# Fitting a nanobody to a phage tail assembly chaperone

A tyrosine on one of the target's helices offers an aromatic ring to the nanobody's binding loops, CDR1, CDR2 and CDR3. The target is a tail assembly chaperone from Caudoviricetes, the tailed phages. Every structure and binding effect described here comes from computer prediction, not laboratory measurement.

Target sequence: MLDLAKIAVDPKLSQEGVWAEFWGGRFLLARRGPAYQARLGELYLEKKDLIKSDTKEGTEALMEIYQRSFADTVLLNWEGVSDEGVEIEFSPEAAFKVLSDPRLAELTTFLEQFSLNHSNYREAAEAEVADNVKSTAVS

Starting nanobody: QVQLQESGGGLVQAGGSLRLSCAASGSTSGIELMGWYRQAPGKQRELVAVILAGNKFYADSVKGRFTISRDNAKNTVYLQMDSLRPEDTAVYYCNAFEPIGGGYLYWGQGTQVTVSS

Computed backbone of the complex, before any changes:
């Protein structure tokens, strides 16, 4: 029997975020939803003349708006992130650089999939669901 | 991999209508943006319409005449083209963008639309 309460997303977790672990780093992730979509629309309008011009710069701008929207609205904070032993403080700019680095695609894919999985935003399952998401990485 | 297949192009008189379809196949779950571009002879390929997270955007030259829509169950994007003009003559290309992993951009092979006066 389906119990709607067991599948319901918690609005507080969706907005304030859930901590996910990846290789010892911790990432605070809002559930990807209306704020992300609204920010994409804003960024698209800012860049539309460039994006519509089928050019290298237009394609780069298209890729950028997704990564910036994620960095602005979904990836809210991190802890335990370093590069070559130097700790990186969280900022939207630092988040964007990480999200846009193709060498870090496994991390970016994990963060995106975590934020889309409703089971990560249910009241009772925050940490346990994060472990399951790591085991189902898409390739 | 995502493969895109356009259909619905053809010859039509000015003032007429066509409906283009683009079916996406393969690993389509990560596709966030789908759109239509066109390329007339001797010109650069230009954006016609985009559907992005439920938002629809159009080139100024087609606004009010063309409508983009998406059927997620069929993984298909459509372009309804009304009030066609000779300057709409072009090869129309579907595209799709998957932002995961730094982004993947897919293109179809194109379908010819010819609008005669």
């Amino acid at each position: 029997m389906l119990d709607l309460a067991k599948i319901a997303v918690d609005p507080k977790l969706s907005q304030e975020g859930v901590w996910a672990e990846f290789w010892g780093g911790r990432f605070l992730l809002a559930r990807r939803g209306p704020a992300y979509q609204a920010r994409l629309g804003e960024l698209y309008l800012e860049k539309k003349d460039l994006i519509k011009s089928d050019t290298k710069e237009g394609t780069e701008a298209l890729m950028e708006i997704y990564q910036r929207s994620f960095a602005d609205t979904v990836l809210l904070n991190w802890e335990g992130v370093s590069d070559e032993g130097v700790e990186i403080e969280f900022s939207p700019e630092a988040a964007f650089k990480v999200l846009s680095d193709p060498r870090l695609a496994e991390l970016t894919t994990f963060l995106e999939q975590f934020s889309l999985n409703h089971s990560n935003y249910r009241e009772a399952a925050e940490a346990e669901v994060a472990d399951n998401v790591k085991s189902t990485a898409v390739s | 991999q995502v493969q895109l297949q356009e259909s619905g192009g053809g010859l039509v008189q000015a003032g007429g209508s066509l409906r283009l379809s683009c079916a996406a196949s393969g690993s389509t779950s990560g596709i966030e943006l789908m759109g239509w571009y066109r390329q007339a002879p001797g010109k650069q390929r230009e954006l016609v319409a985009v559907i992005l997270a439920g938002n629809k955007f159009y080139a100024d030259s087609v606004k009010g005449r063309f409508t983009i829509s998406r059927d997620n169950a069929k993984n298909t994007v459509y372009l309804q083209m009304d009030s066609l003009r000779p300057e709409d003559t072009a090869v129309y290309y579907c595209n799709a963008f998957e932002p995961i992993g730094g982004g993947y951009l897919y293109w179809g092979q194109g379908t010819q639309v010819t609008v005669s006066s």

Numbering runs sequentially along each chain, not by an antibody scheme. All mutations are in the nanobody, and each trial is compared with the parent sequence, meaning the best design so far.

## Trial 1

Would phenylalanine in place of Glu32, with leucine in place of Phe97, make binding weaker or stronger?

Result: Weaker, the prediction says. In the parent sequence, Glu32 of CDR1 forms a salt bridge with target Arg32, while Phe97 of CDR3 rests against target Leu62, Met63 and Tyr66. The variant cannot be placed reliably, and either the lost charge or the lost ring at 97 could be responsible.

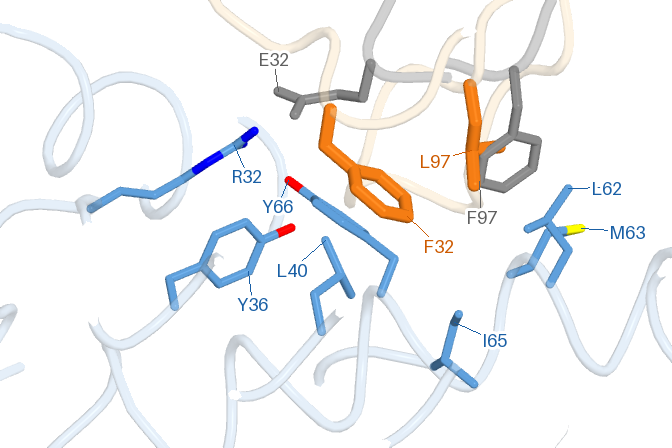
Phenylalanine in place of Glu32 and leucine in place of Phe97, with old side chains gray, new ones orange, and target residues, including Arg32 and Tyr66, blue. Only one of the repeated predictions is pictured each time, with dashes for its possible hydrogen bonds; the text counts only contacts that most of the models share.

## Trial 2

With serine in place of Leu52, does the nanobody bind more tightly or more loosely?

Result: More loosely, as modelled. Leu52 of CDR2 lies against target Leu40, Tyr44 and Tyr66. No dependable pose emerges with serine, which is probably too small and polar for this hydrophobic patch.

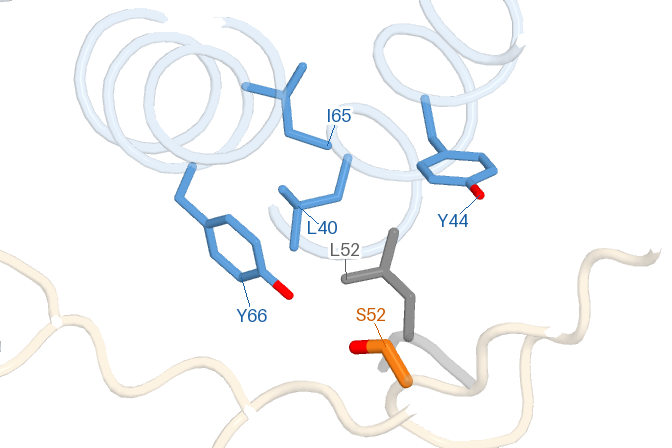
Serine in place of Leu52, overlaid on the parent pose beside target Leu40, Tyr44 and Tyr66.

## Trial 3

Consider phenylalanine in place of Gly102. Does it raise, lower or preserve binding?

Result: It lowers predicted binding. This CDR3 glycine only grazes target Met63 and Gln67, and the variant's placement is uncertain, so the contacts do not explain the loss.

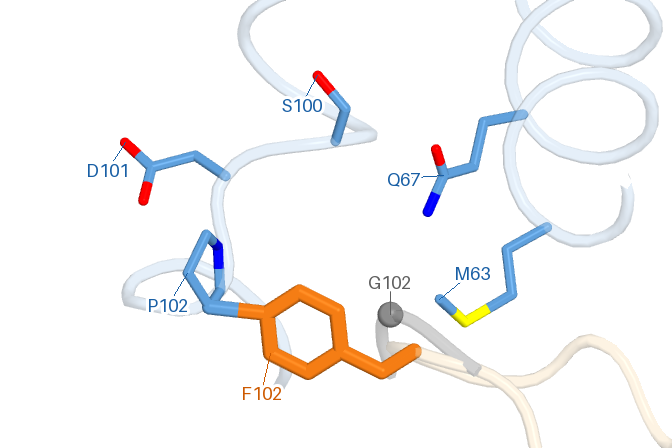
Phenylalanine in place of Gly102, with target Met63, Gln67 and Pro102.

## Trial 4

Would alanine in place of Glu32 weaken or strengthen binding?

Result: Weaker binding is predicted. Alanine cannot pair with target Arg32 and offers little to target Tyr66, which the glutamate also touches. Although the variant has no trustworthy pose, this lone mutation suggests that glutamate's charge or reach matters.

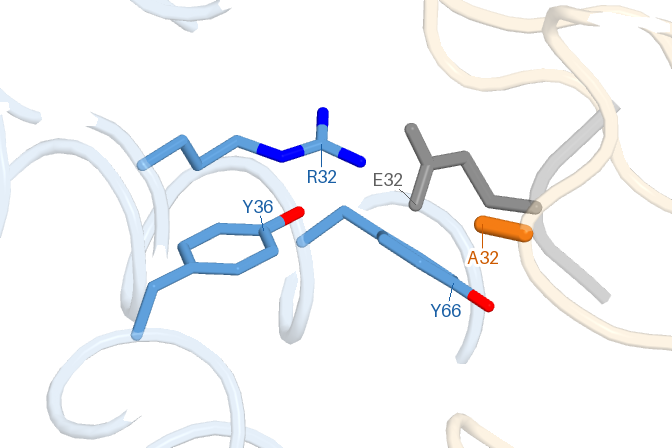
Alanine in place of Glu32, with target Arg32, Tyr36 and Tyr66.

## Trial 5

Does arginine in place of Leu33, with tyrosine in place of Phe57, tighten or loosen binding?

Result: The pair loosens computed binding. Leu33 of CDR1 meets target Tyr66, and Phe57 of CDR2 covers target Tyr44 and Leu45. Added polarity may suit these surfaces poorly, but the new pose is unresolved and neither mutation can be singled out.

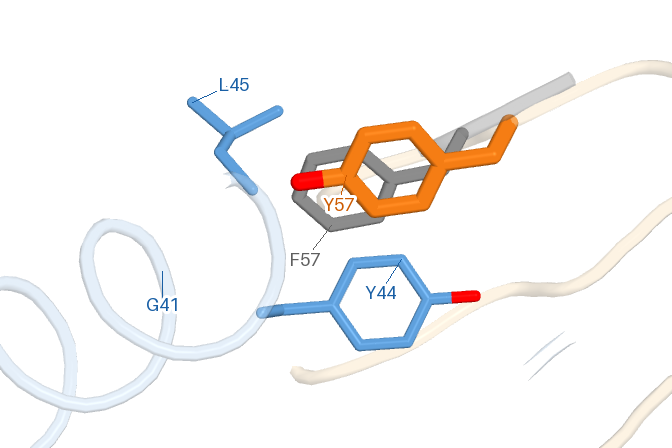
Tyrosine in place of Phe57, with target Gly41, Tyr44 and Leu45.

## Trial 6

Consider asparagine in place of Phe97. Is binding raised, lowered or preserved?

Result: Lowered, according to the prediction. The variant finds no reliable position. A small polar amide is probably a poor substitute for the ring that spans target Leu62, Met63 and Tyr66.

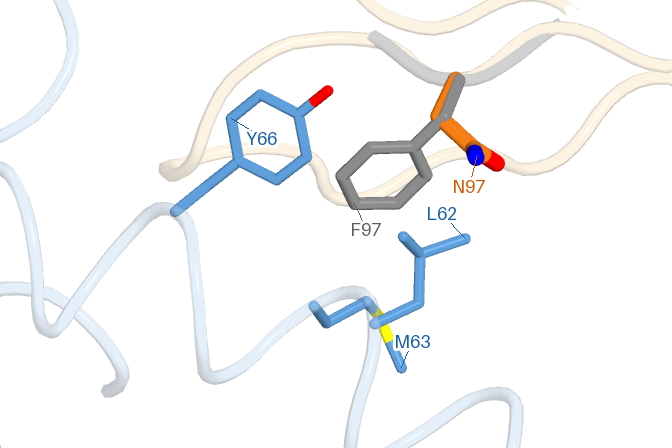
Asparagine in place of Phe97, overlaid on the parent pose beside target Leu62, Met63 and Tyr66.

## Trial 7

Would arginine in place of Leu105 give weaker or stronger binding?

Result: Stronger, as modelled, and Arg105 joins the parent sequence. The CDR3 leucine merely brushes target Thr59 and Leu62, whereas arginine hydrogen-bonds to Thr59, plausibly making better use of this partly polar spot. Elsewhere, binder Pro99 gains contact with target Met63, and binder Leu52 loses contact with target Tyr66.

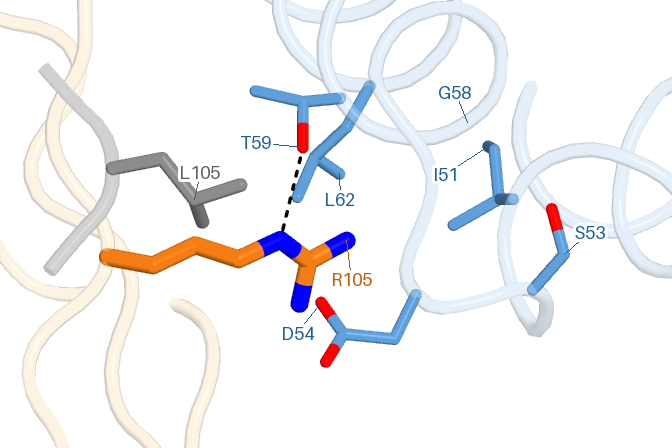
Arginine in place of Leu105, with target Asp54, Thr59 and Leu62.

## Trial 8

With tyrosine in place of both Phe57 and Arg105, is binding tighter or looser?

Result: Looser, by prediction. Tyr57 keeps the packing against target Tyr44 and Leu45 and adds a hydrogen bond to the target's Gly41 backbone. Tyr105 leans on target Thr59 and Leu62 without arginine's hydrogen bond, and binder Trp107 parts from target Asp54. These losses may outweigh the gains, though the mutations are not separated here.

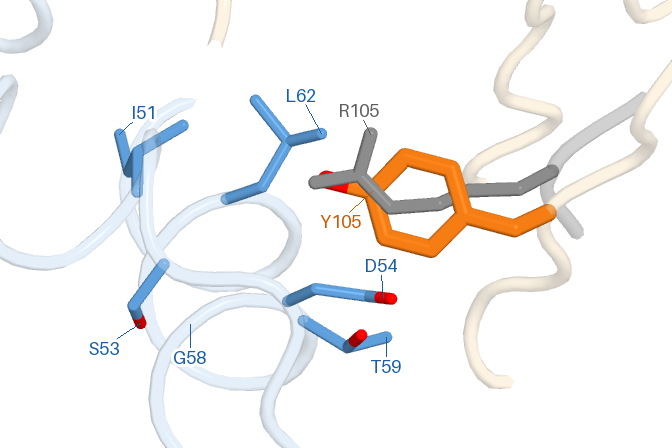
Tyrosine in place of Arg105, with target Asp54, Thr59 and Leu62.

## Trial 9

Consider glutamine in place of Arg105. Does binding rise, fall or hold?

Result: Predicted binding falls sharply, leaving no dependable pose. Glutamine could in principle hydrogen-bond to target Thr59 too, so polarity alone seems insufficient. Arginine's length, or its positive charge near target Asp54, may be what counts.

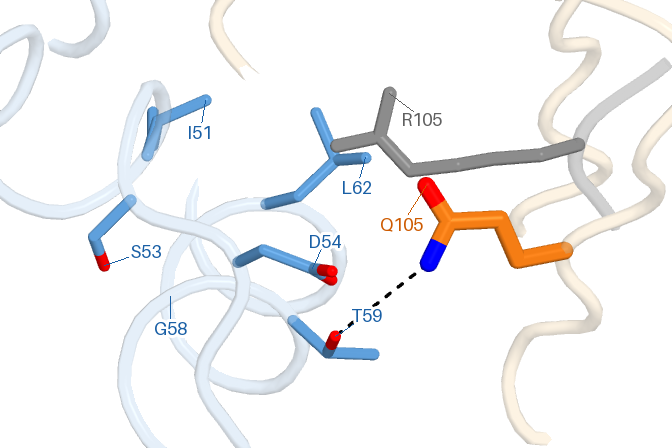
Glutamine in place of Arg105, with target Asp54 and Thr59.

## Trial 10

Now that the parent sequence carries Arg105, would phenylalanine in place of Gly102 weaken or strengthen binding?

Result: Probably neither; predicted binding is roughly equal, and glycine stays. Where glycine skims target Met63, the ring reaches the target's Pro102, while binder Glu32 loses its packing against target Tyr66. Set beside trial 3, this suggests that a mutation's effect depends on the surrounding sequence.

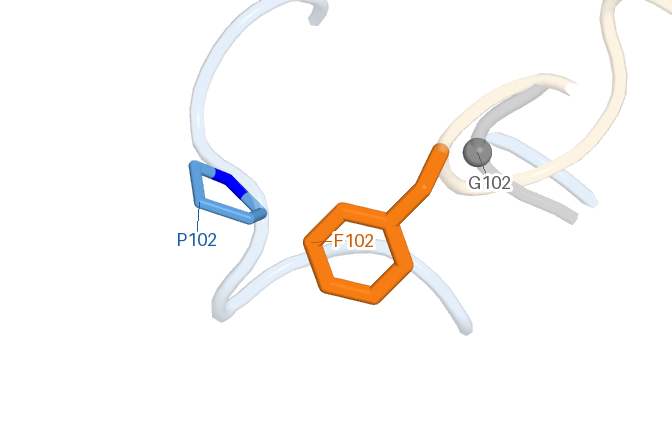
Phenylalanine in place of binder Gly102, with target Pro102.

## Trial 11

Does lysine in place of Ile100 make the nanobody bind more tightly or more loosely?

Result: Neither; it is expected to bind about as well, and isoleucine stays. This CDR3 isoleucine touches target Glu112, but lysine finds no lasting partner despite its complementary charge. New packing of binder Leu52 against target Tyr66, and binder Phe57 against target Gly41, may compensate, although binder Glu32 also comes near the like-charged Glu112.

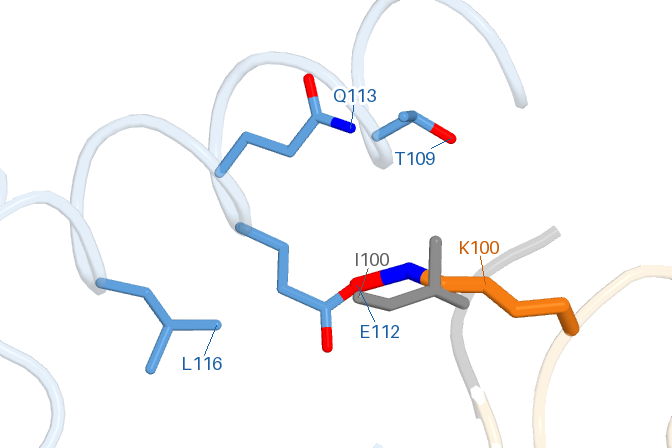
Lysine in place of Ile100, with target Thr109 and Glu112.

## Trial 12

Consider glycine in place of Ala53. Does it raise, lower or preserve binding?

Result: It raises computed binding, and Gly53 is carried forward. Contact with target Gln37 fades at this CDR2 position, but binder Asn55 and Phe57 now meet target Gly41, and binder Glu32 meets target Tyr36. Removing the methyl group may let the loop settle closer to the helix.

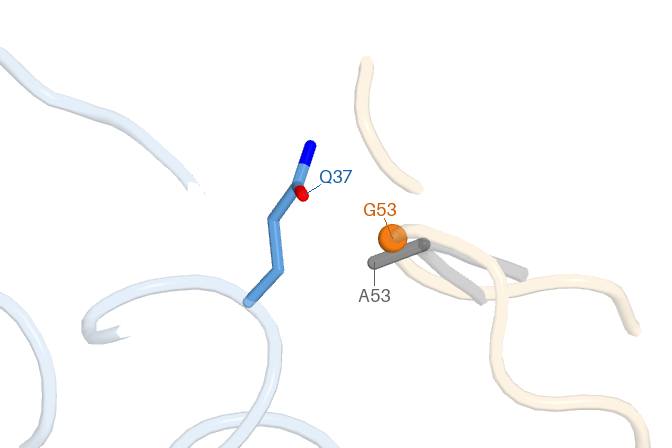
Glycine in place of Ala53, with target Gln37.

## Trial 13

Would glutamine in place of Pro99, with threonine in place of Tyr104, make binding weaker or stronger?

Result: Stronger, the prediction says, and both CDR3 mutations enter the parent sequence. Gln99 lies against target Met63 and Tyr66 just as proline does, and neither residue at 104 holds a steady contact. Binder Glu32 gains packing against target Arg32, but the contacts do not reveal which mutation helps.

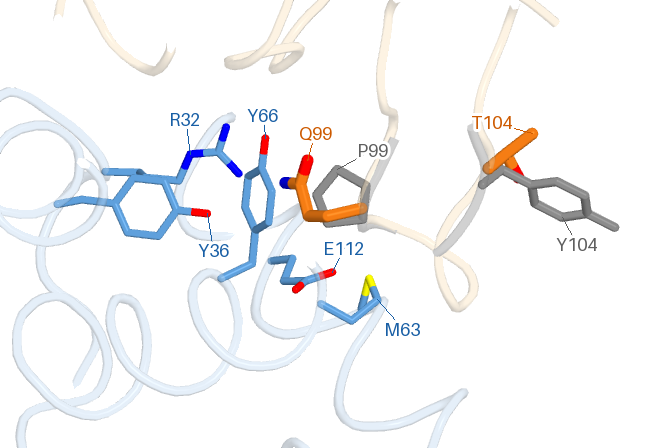
Glutamine in place of Pro99 and threonine in place of Tyr104, with target Arg32, Met63 and Tyr66.

## Trial 14

With glycine in place of Leu33 and proline in place of Gln99, is binding tighter or looser?

Result: Far looser, as modelled. Position 33 trades packing against target Leu62 for a backbone hydrogen bond to target Tyr66, and position 99 loses target Met63. Binder Gly30 loses its hydrogen bond to target Arg32, and binder Glu32 its packing against target Arg32 and Tyr36. New framework hydrogen bonds apparently cannot compensate, and either mutation could be responsible.

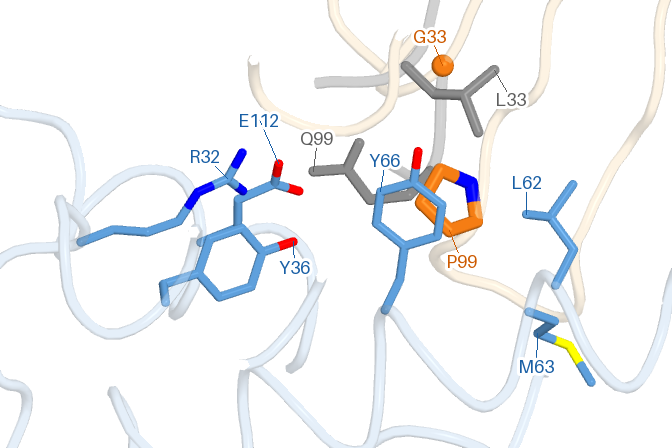
Glycine in place of Leu33 and proline in place of Gln99, with target Leu62, Met63 and Tyr66.

## Trial 15

Consider valine in place of Leu52, with tyrosine in place of Gly101. Does binding rise, fall or hold?

Result: Computed binding falls steeply. Val52 still reaches target Leu40 and Tyr44, and Tyr101 presses against target Thr109, which glycine only grazes. However, binder Phe97 loses target Thr59, and binder Ile100 loses target Glu112. A disturbed CDR3, the shorter side chain at 52, or both may explain the drop.

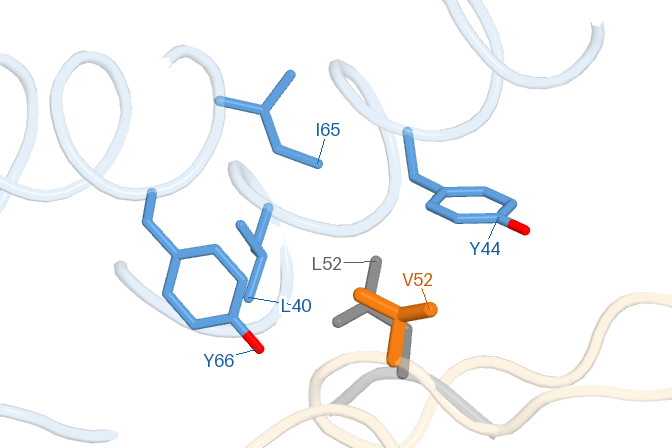
Valine in place of Leu52, with target Leu40 and Tyr44.

## Trial 16

Would tryptophan in place of Leu52, with leucine in place of Phe97, weaken or strengthen binding?

Result: Much weaker binding is predicted. The nanobody adopts a different pose, in which neither new residue steadily touches the target. Enlarging one hydrophobic side chain while shrinking another may spoil the fit to target Leu40 and Tyr44 and to the patch around target Met63.

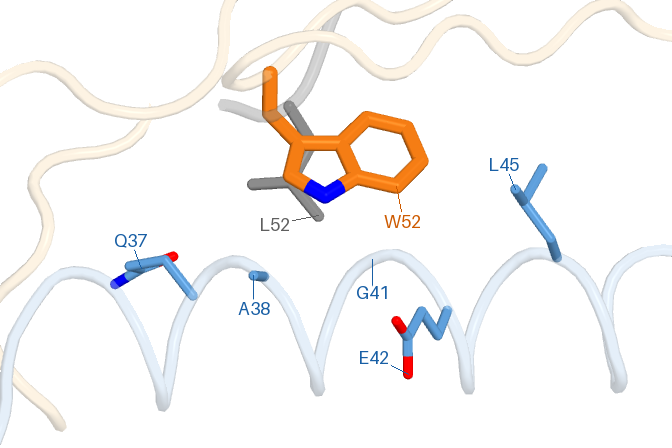
Tryptophan in place of Leu52, with the parent nanobody overlaid on the new pose near target Gln37, Gly41 and Leu45.

## Trial 17

Does tyrosine in place of Gly30, with tryptophan in place of Asn55, tighten or loosen binding?

Result: The pair greatly loosens predicted binding. Trp55 keeps the hydrogen bond to the target's Gln37 backbone and adds contact with target Ala38. Tyr30 reaches target Leu116 but lacks glycine's backbone hydrogen bond to target Arg32, and binder Glu32 loses its packing against target Arg32, Tyr36 and Leu40. An unsettled CDR1 is a plausible cause, though neither mutation is tested alone.

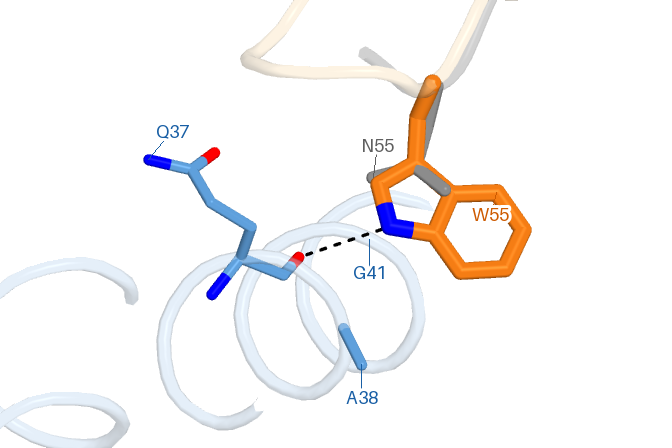
Tryptophan in place of Asn55, with target Gln37, Ala38 and Gly41.

## What this target wants

The best design comes from trial 13 and carries the new residues Gly53, Gln99, Thr104 and Arg105. It is predicted to bind far better than the starting nanobody, with a confidently modelled interface.

Final sequence: QVQLQESGGGLVQAGGSLRLSCAASGSTSGIELMGWYRQAPGKQRELVAVILGGNKFYADSVKGRFTISRDNAKNTVYLQMDSLRPEDTAVYYCNAFEQIGGGTRYWGQGTQVTVSS

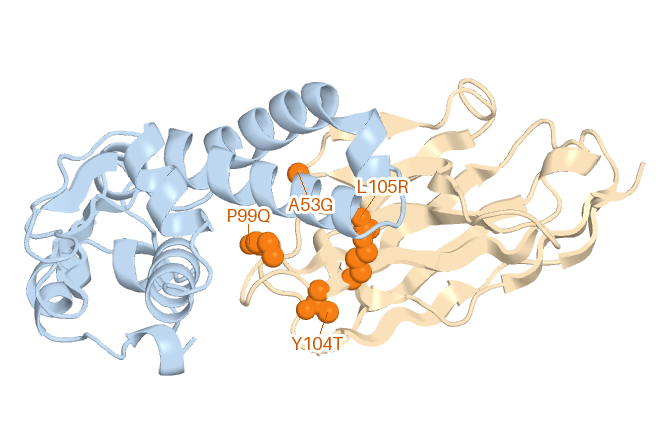
The whole final complex, with the target pale blue, the nanobody pale orange and side chains that differ from the start as orange spheres.

The predictions favor a closely fitted hydrophobic core. Binder Leu52 and Phe57 share target Tyr44, binder Leu33 meets target Leu62, and the ring of binder Phe97 spans target Leu62, Met63 and Tyr66.

Around that core they favor specific polar partners: an acidic residue at binder 32 and the Gly30 backbone for target Arg32, and a long, positive arginine at binder 105 for target Thr59. The framework's Arg45 also pairs with target Asp54, though its contribution is untested. Glycine is preferred to alanine at binder 53, while Gln99 and Thr104 are supported only as a pair.

The predictions discourage small polar residues at binder 52 or 97, alanine at 32 and glutamine at 105. Paired mutations also counsel caution about resizing Leu33 or Leu52, or adding large rings at 30, 55 or 101: the new contacts those rings make come with losses elsewhere in the interface.